# Side chains at the interface of a minibinder and a Bacillales acyltransferase

The target was an acyltransferase from Bacillales: MIYIRALFKRLIAFFYLSYLKIFHPINFNYHPFQLISLSTKFVINGKGKILLGKKIGTRRNVEFRVSDEGQLKIGANSFFNNGCLINSMEKIDIGSNVQFGPNVMVFDHDHDFRVHGGLKSGDFRKSPIKIGNNVWIGSGCVILRGTTIGDNCVIAAGSILNGEYAPNKIVMQKRQTTVIDFFEK

The starting binder had 68 residues: MSNKEQLLKVIAELRKLKAEGYKEEVARAAKGALEVVNGSQSPNNRFLAEMNPEEKAALMQALRELMQ

Co-folded model of the target and the binder:
Amino acid sequence: MIYIRALFKRLIAFFYLSYLKIFHPINFNYHPFQLISLSTKFVINGKGKILLGKKIGTRRNVEFRVSDEGQLKIGANSFFNNGCLINSMEKIDIGSNVQFGPNVMVFDHDHDFRVHGGLKSGDFRKSPIKIGNNVWIGSGCVILRGTTIGDNCVIAAGSILNGEYAPNKIVMQKRQTTVIDFFEK
Amino acid sequence: MSNKEQLLKVIAELRKLKAEGYKEEVARAAKGALEVVNGSQSPNNRFLAEMNPEEKAALMQALRELMQ
Repeated sequence: MIYIRALFKRLIAFFYLSYLKIFHPINFNYHPFQLISLSTKFVINGKGKILLGKKIGTRRNVEFRVSDEGQLKIGANSFFNNGCLINSMEKIDIGSNVQFGPNVMVFDHDHDFRVHGGLKSGDFRKSPIKIGNNVWIGSGCVILRGTTIGDNCVIAAGSILNGEYAPNKIVMQKRQTTVIDFFEK
Repeated sequence: MSNKEQLLKVIAELRKLKAEGYKEEVARAAKGALEVVNGSQSPNNRFLAEMNPEEKAALMQALRELMQ
């Protein structure tokens, strides 16, 4: 009976989140009714904060990570398919009813290799990410720092986004490959 | 607009774009939409809960055709 499995999943999610709340009483905030799997990983470092709305759903191996002063907010009824990684060092605001395909990565930061010390400096460039309501994000997308996606957008699989996208759009990227001879024979 | 209506509108727009020569772009957008419909089959996902399995299968087939 599907009803019994649904009940167990709600109970498991409740106890798992309660356990996480014990270790992160200030920085982990959530609505008690969730549809997450036990494989879901929450990593809260530094002053990072997570706020989960009602009925967040996950499949296998989804990771939510906050560090430094990162803030991650996820609206109600949003769903994360297998292998999604959401990693905030500043601010990621995900709306309600957002549908993530498998293996989507969301990062509001990257290494600041232009500063003295380059990649070894540990410095990051950070810009907030805003994903609106009712957005569909295809598999393998990478959402980079500073991206804004308006409500009701559909993002094609394999997209790499770093811009501002108005509401009610289908976002598709045209690919071009340049091949340059490296060695002359 | 309901999620079903939005999905039907997306399919119609992608058919138009494919006819205009955006084959590769449409294929990746259709793949994204197909993955959303596939994800709605998870018990942890209430997206498209109002659709029966026959309706979902028809939409998935339309999306697969757009990917070709």

The site consisted almost entirely of target loops. The binder's first helix lay across target W136, I170 and M172, and its second ran from M172 past A157 and S139 to Q99. The binder loop that followed reached target L35, R59 and F79 before returning to W136.

All structures and outcomes here were computed, and none was checked by experiment. Each variant was made from, and compared with, the best design up to that point, called the reference.

## The two ends of the site

The replacement N44H altered a binder loop residue that rested against target L35 and hydrogen-bonded to the backbone of L35 and T58. Computed binding went down sharply, and the binder could no longer be placed reliably. Backbone partners demand precise geometry, which a bulkier imidazole probably could not reproduce.

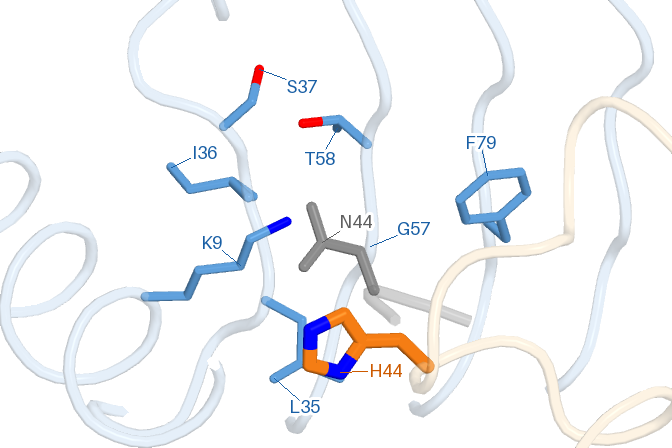
N44H laid onto the reference pose near target L35, G57 and T58, with the old side chain gray, the new one orange and target residues blue. Throughout, dashed lines are the polar contacts of just the one model drawn; the description keeps to bonds found in a majority of the models.

At the opposite end, E25Q neutralized a second-helix glutamate that lay against target M172. This variant was far less likely to bind, by the model, and had no dependable pose. Since glutamine is nearly the same size, the charge seemed to matter, perhaps because target K174 and R175 were nearby, although E25 had shown no salt bridge.

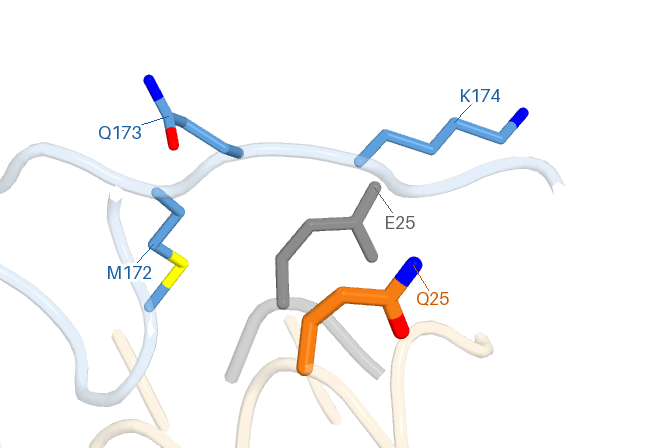
E25Q beside target M172, Q173 and K174.

## Around target W136 and the binder loop

On the first helix, Q6 touched target W136 and hydrogen-bonded to the backbone of N152. Q6F left computed binding essentially unchanged and was not kept. The ring contacted target W136, N152 and V154, so added nonpolar packing may have roughly repaid the lost hydrogen bond.

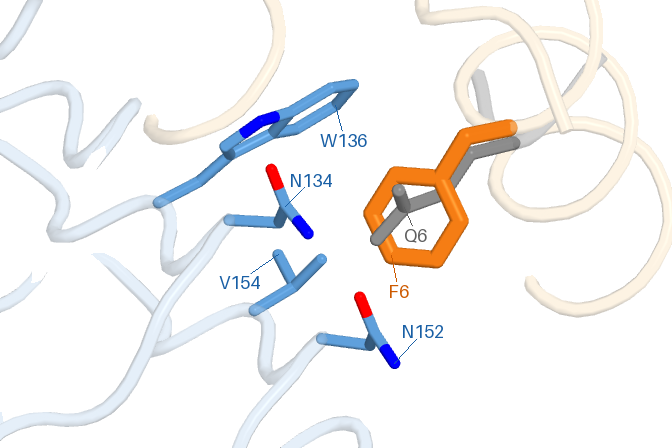
Q6F among target W136, N152 and V154.

V36N put an amide on the second helix, where valine had nestled against target Q99 and W136. The replacement was computed to be unfavorable. Asparagine retained Q99 but lost W136, suggesting that a polar group was a poor substitute for valine's methyls beside the indole.

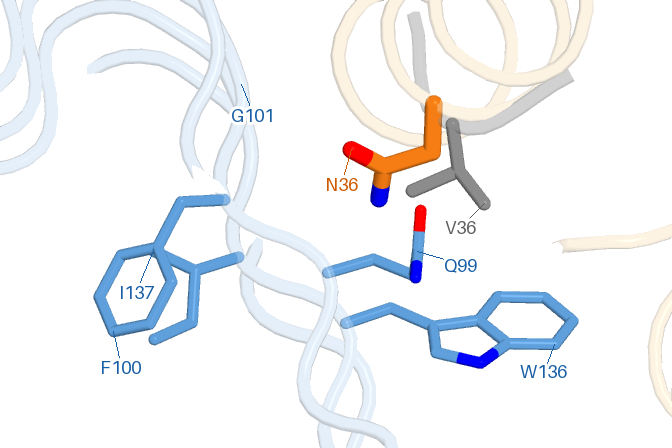
V36N with target Q99, G101 and W136.

The binder loop met the same two target residues through F47, which the next variant changed to leucine. F47L was inferior by the score. Only the Q99 contact remained, and leucine probably lacked the broad, flat surface that an aromatic ring offered here.

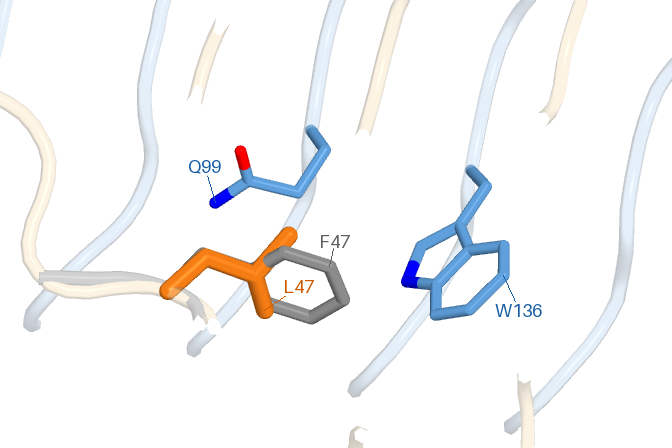
F47L next to target Q99 and W136.

R46T shortened the neighboring loop residue, an arginine that only grazed target L35. It was predicted to boost binding, and this variant became the reference. Threonine merely brushed target L35 and N77, so the contacts did not explain the gain. Shedding a positive charge near a site containing K9 and R59 was one possibility.

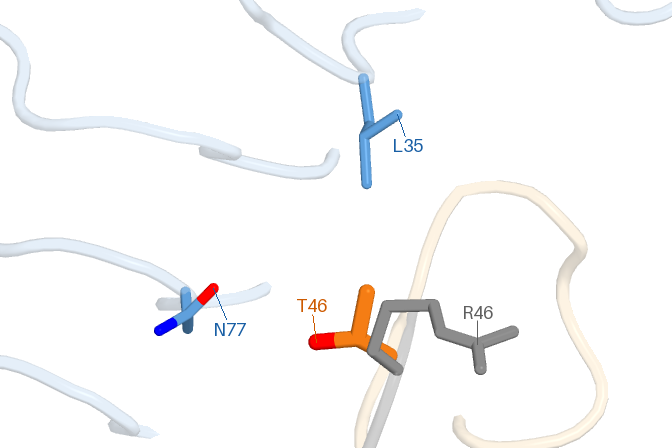
R46T near target L35 and N77.

With T46 in place, F47Y added a hydroxyl to the ring lying against target Q99 and W136. The score was about level, so F47 stayed. Tyrosine kept both contacts and hydrogen-bonded to W136, which binder A33 now also touched. The new bond may only have offset the cost of taking the hydroxyl out of water.

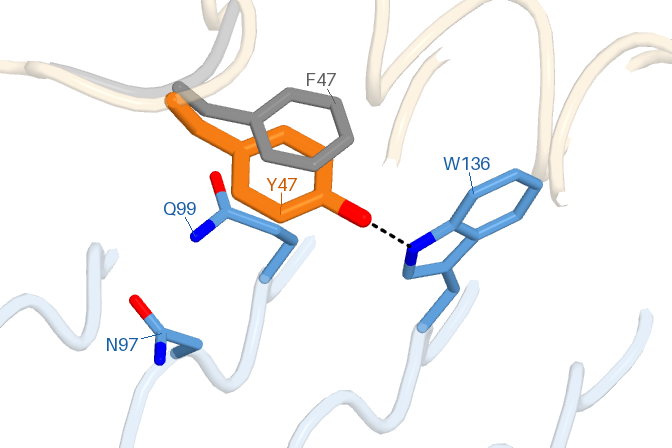
F47Y with target N97, Q99 and W136.

## The helix faces and the patch at target F79

One variant combined A29I, at a second-helix alanine tucked against target A156 and M172, with N45K, at a loop asparagine that touched target F79 and hydrogen-bonded to Q99. The pair was computed to be strongly unfavorable, and no credible complex emerged. Isoleucine may have crowded a close approach, or lysine may have broken the hydrogen bond, but their effects could not be separated.

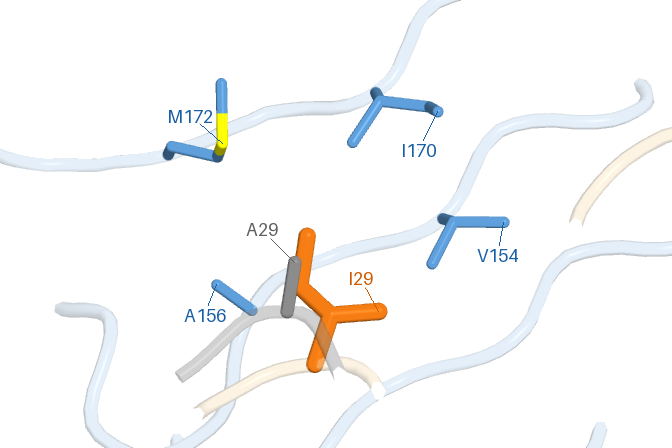
A29I facing target A156, I170 and M172.

L14V and S42G each trimmed a side chain: first-helix L14 had leaned on target I170, and loop residue S42 on target R59 and F79. Computed binding fell steeply, leaving the binder's position uncertain. Valine's shorter reach and glycine's extra flexibility were both plausible causes.

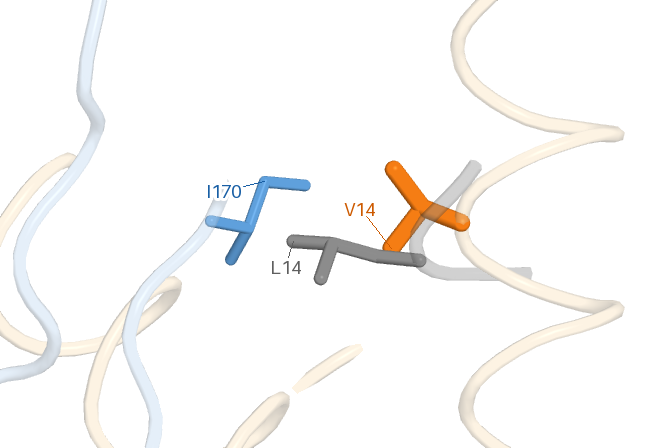
L14V laid onto the reference pose beside target I170.

E25R reversed the charge of the binder glutamate next to target M172. It was predicted to diminish binding greatly, and gave no trustworthy pose. Taken with E25Q, this pointed to a preference for an acid near target K174 and R175, which would be expected to repel arginine.

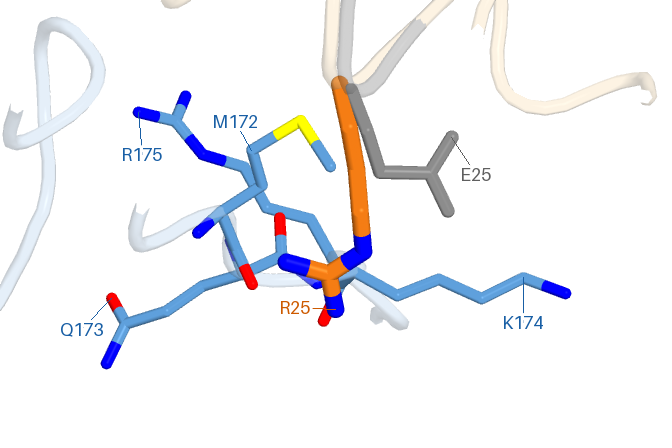
E25R laid onto the reference pose near target M172, K174 and R175.

V10Y and V36L enlarged two binder valines. In the reference, V10 on the first helix touched target W136, while V36 touched both Q99 and W136. The variant was far inferior by the score. Leucine kept its partners, and tyrosine reached target W136, V154 and I170. However, binder L14 lost I170, and binder E35 lost its packing against target S139 and its hydrogen bond to that residue's backbone. Extra bulk at either position may have propped the helices away from their other contacts.

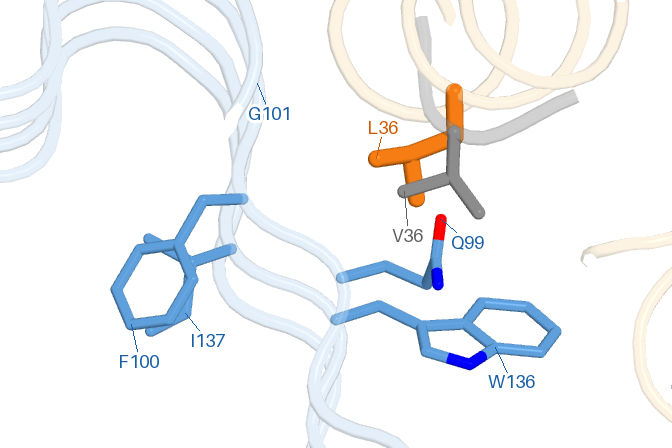
V36L against target Q99, G101 and W136.

## Target R59 and the flanks of W136

Q6F was next paired with N38E. Binder Q6 then lay against target W136, and N38, on the second helix, made only glancing contact with target R59. Computed binding went up, and both replacements entered the reference. F6 covered W136 and V154, E38 formed a salt bridge with R59, and binder A33 gained contact with W136. Because Q6F alone had been neutral, the salt bridge was the likelier source, though N38E was never tested by itself.

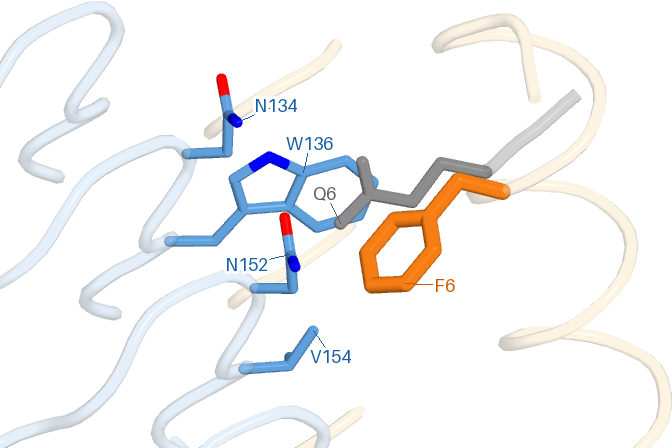
Q6F, from the paired variant, beside target W136 and V154.

On this background, F47L again exchanged the loop's ring, which sat against target Q99 and W136, for a branched side chain. By the model, the variant was less likely to bind. This time leucine touched both residues, so the earlier loss of W136 could not be the whole explanation. The size or aromatic character of the contact probably mattered more.

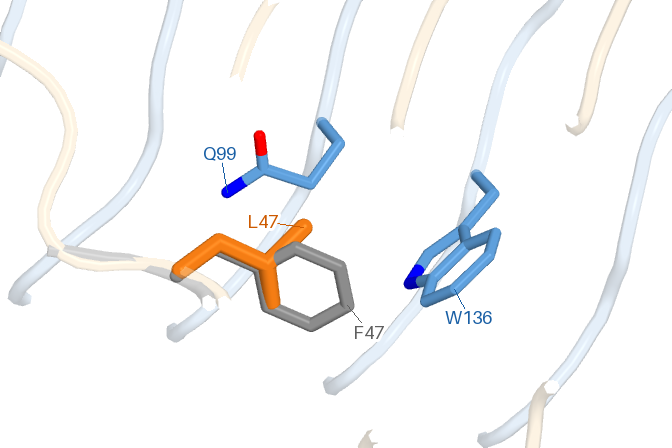
F47L alongside target Q99 and W136.

N45L placed a similarly sized hydrocarbon where the loop asparagine met target F79 and hydrogen-bonded to Q99. The result was a large drop in computed binding. Leucine kept F79 but lost the bond, binder S42 left target R59 and F79, and the E38 salt bridge disappeared. New contacts from binder N3, V10 and V37 to target N97, V154 and W136, respectively, did not compensate. The amide apparently helped hold this part of the binder in register.

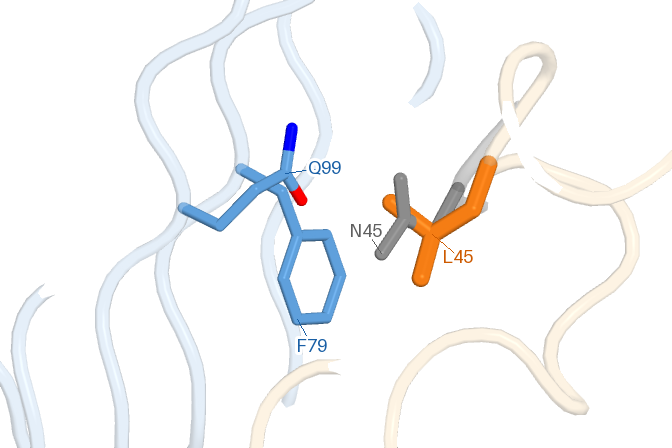
N45L with target F79 and Q99.

E25I and E38K changed two acids on the second helix, one then touching target M172 and K174, the other paired with target R59. Together they were computed to be highly unfavorable. Isoleucine contacted M172, Q173 and K174, but lysine found no stable partner, and binder K31 lost target A157. Poorer charge matching at both ends was a reasonable reading, with each replacement's share unknown.

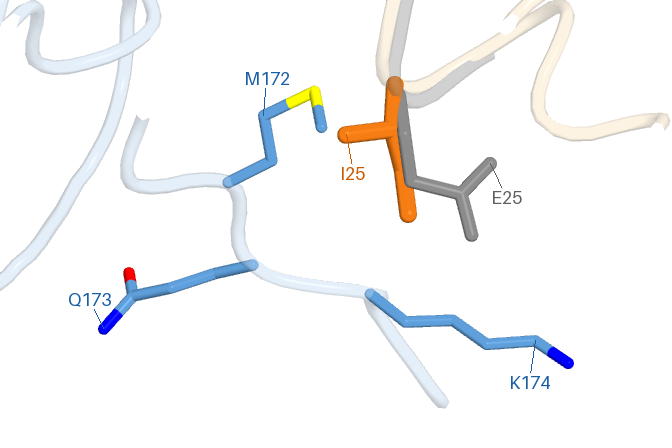
E25I along target M172, Q173 and K174.

F47Y was then made in the reference carrying F6, E38 and T46, where F47 still rested on target Q99 and W136. The variant was superior by the score and became the reference. Tyrosine lay against target N97, Q99 and W136 and hydrogen-bonded to both N134 and W136. Binder N3 gained a hydrogen bond to N97 and binder V10 a contact with V154, while E25 slipped away from target K174. The additional bond to N134, absent when this replacement was neutral, may have made the hydroxyl worth burying.

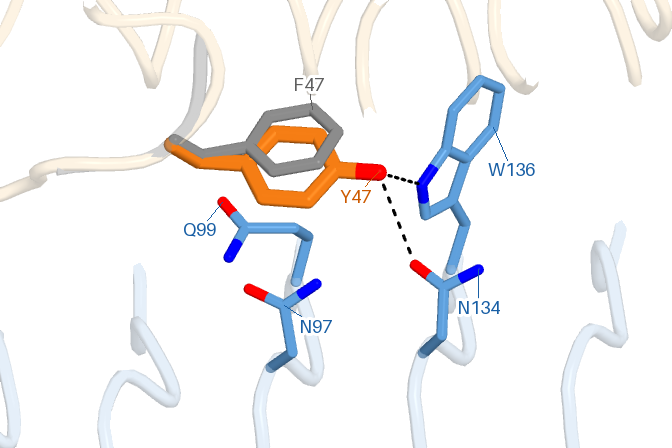
F47Y among target N97, Q99, N134 and W136.

F6E put a charge where the binder's ring covered target W136, N152 and V154. It came with G39I, at a second-helix glycine that skimmed target R59, F79 and N81. The pair was predicted to diminish binding severely, and no reliable arrangement was found. A carboxylate may have been ill suited to that largely nonpolar patch, or isoleucine may have lacked room.

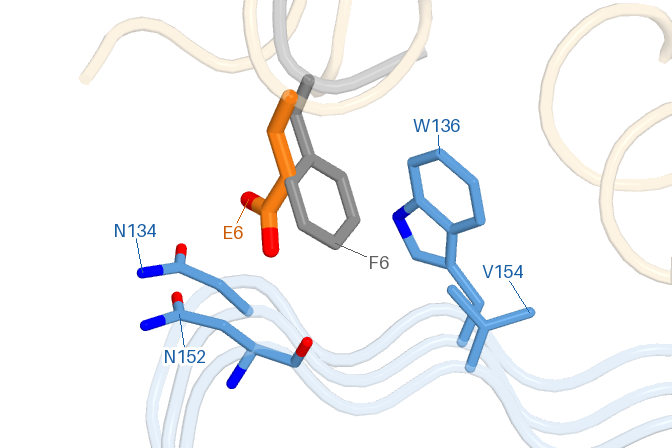
F6E near target W136, N152 and V154.

## The interface as a whole

The best design carried Q6F, N38E, R46T and F47Y. It had a confidently predicted interface and was far superior to the start by the score: MSNKEFLLKVIAELRKLKAEGYKEEVARAAKGALEVVEGSQSPNNTYLAEMNPEEKAALMQALRELMQ

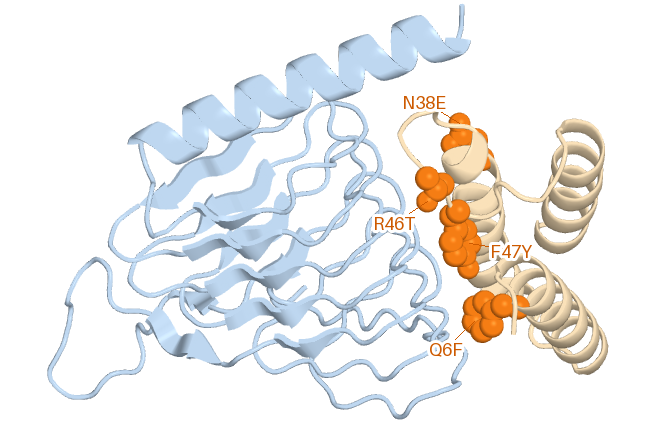
The final complex, with the target pale blue, the binder pale orange and side chains that differ from the start as orange spheres.

The predictions favored a closely fitted cluster around target W136, with a compact valine at binder position 36 and an aromatic ring at 47. Tyrosine was best there when it also reached target N134. Position 6 accepted glutamine or phenylalanine. Toward the ends of the site, the model preferred glutamate at binder positions 25, near target K174 and R175, and 38, opposite target R59. In the binder loop it favored the hydrogen-bonding asparagines at 44 and 45, and threonine over arginine at 46.

The clearest things to avoid, by these predictions, were neutralizing or reversing E25, disturbing the hydrogen bonds of N44 or N45, making V36 polar and removing the ring at 47. Evidence from paired replacements was less direct, but it argued for keeping binder A29 and G39 small, leaving L14 and S42 untrimmed, and avoiding extra bulk at 10 and 36, an acid at 6 or a base at 38.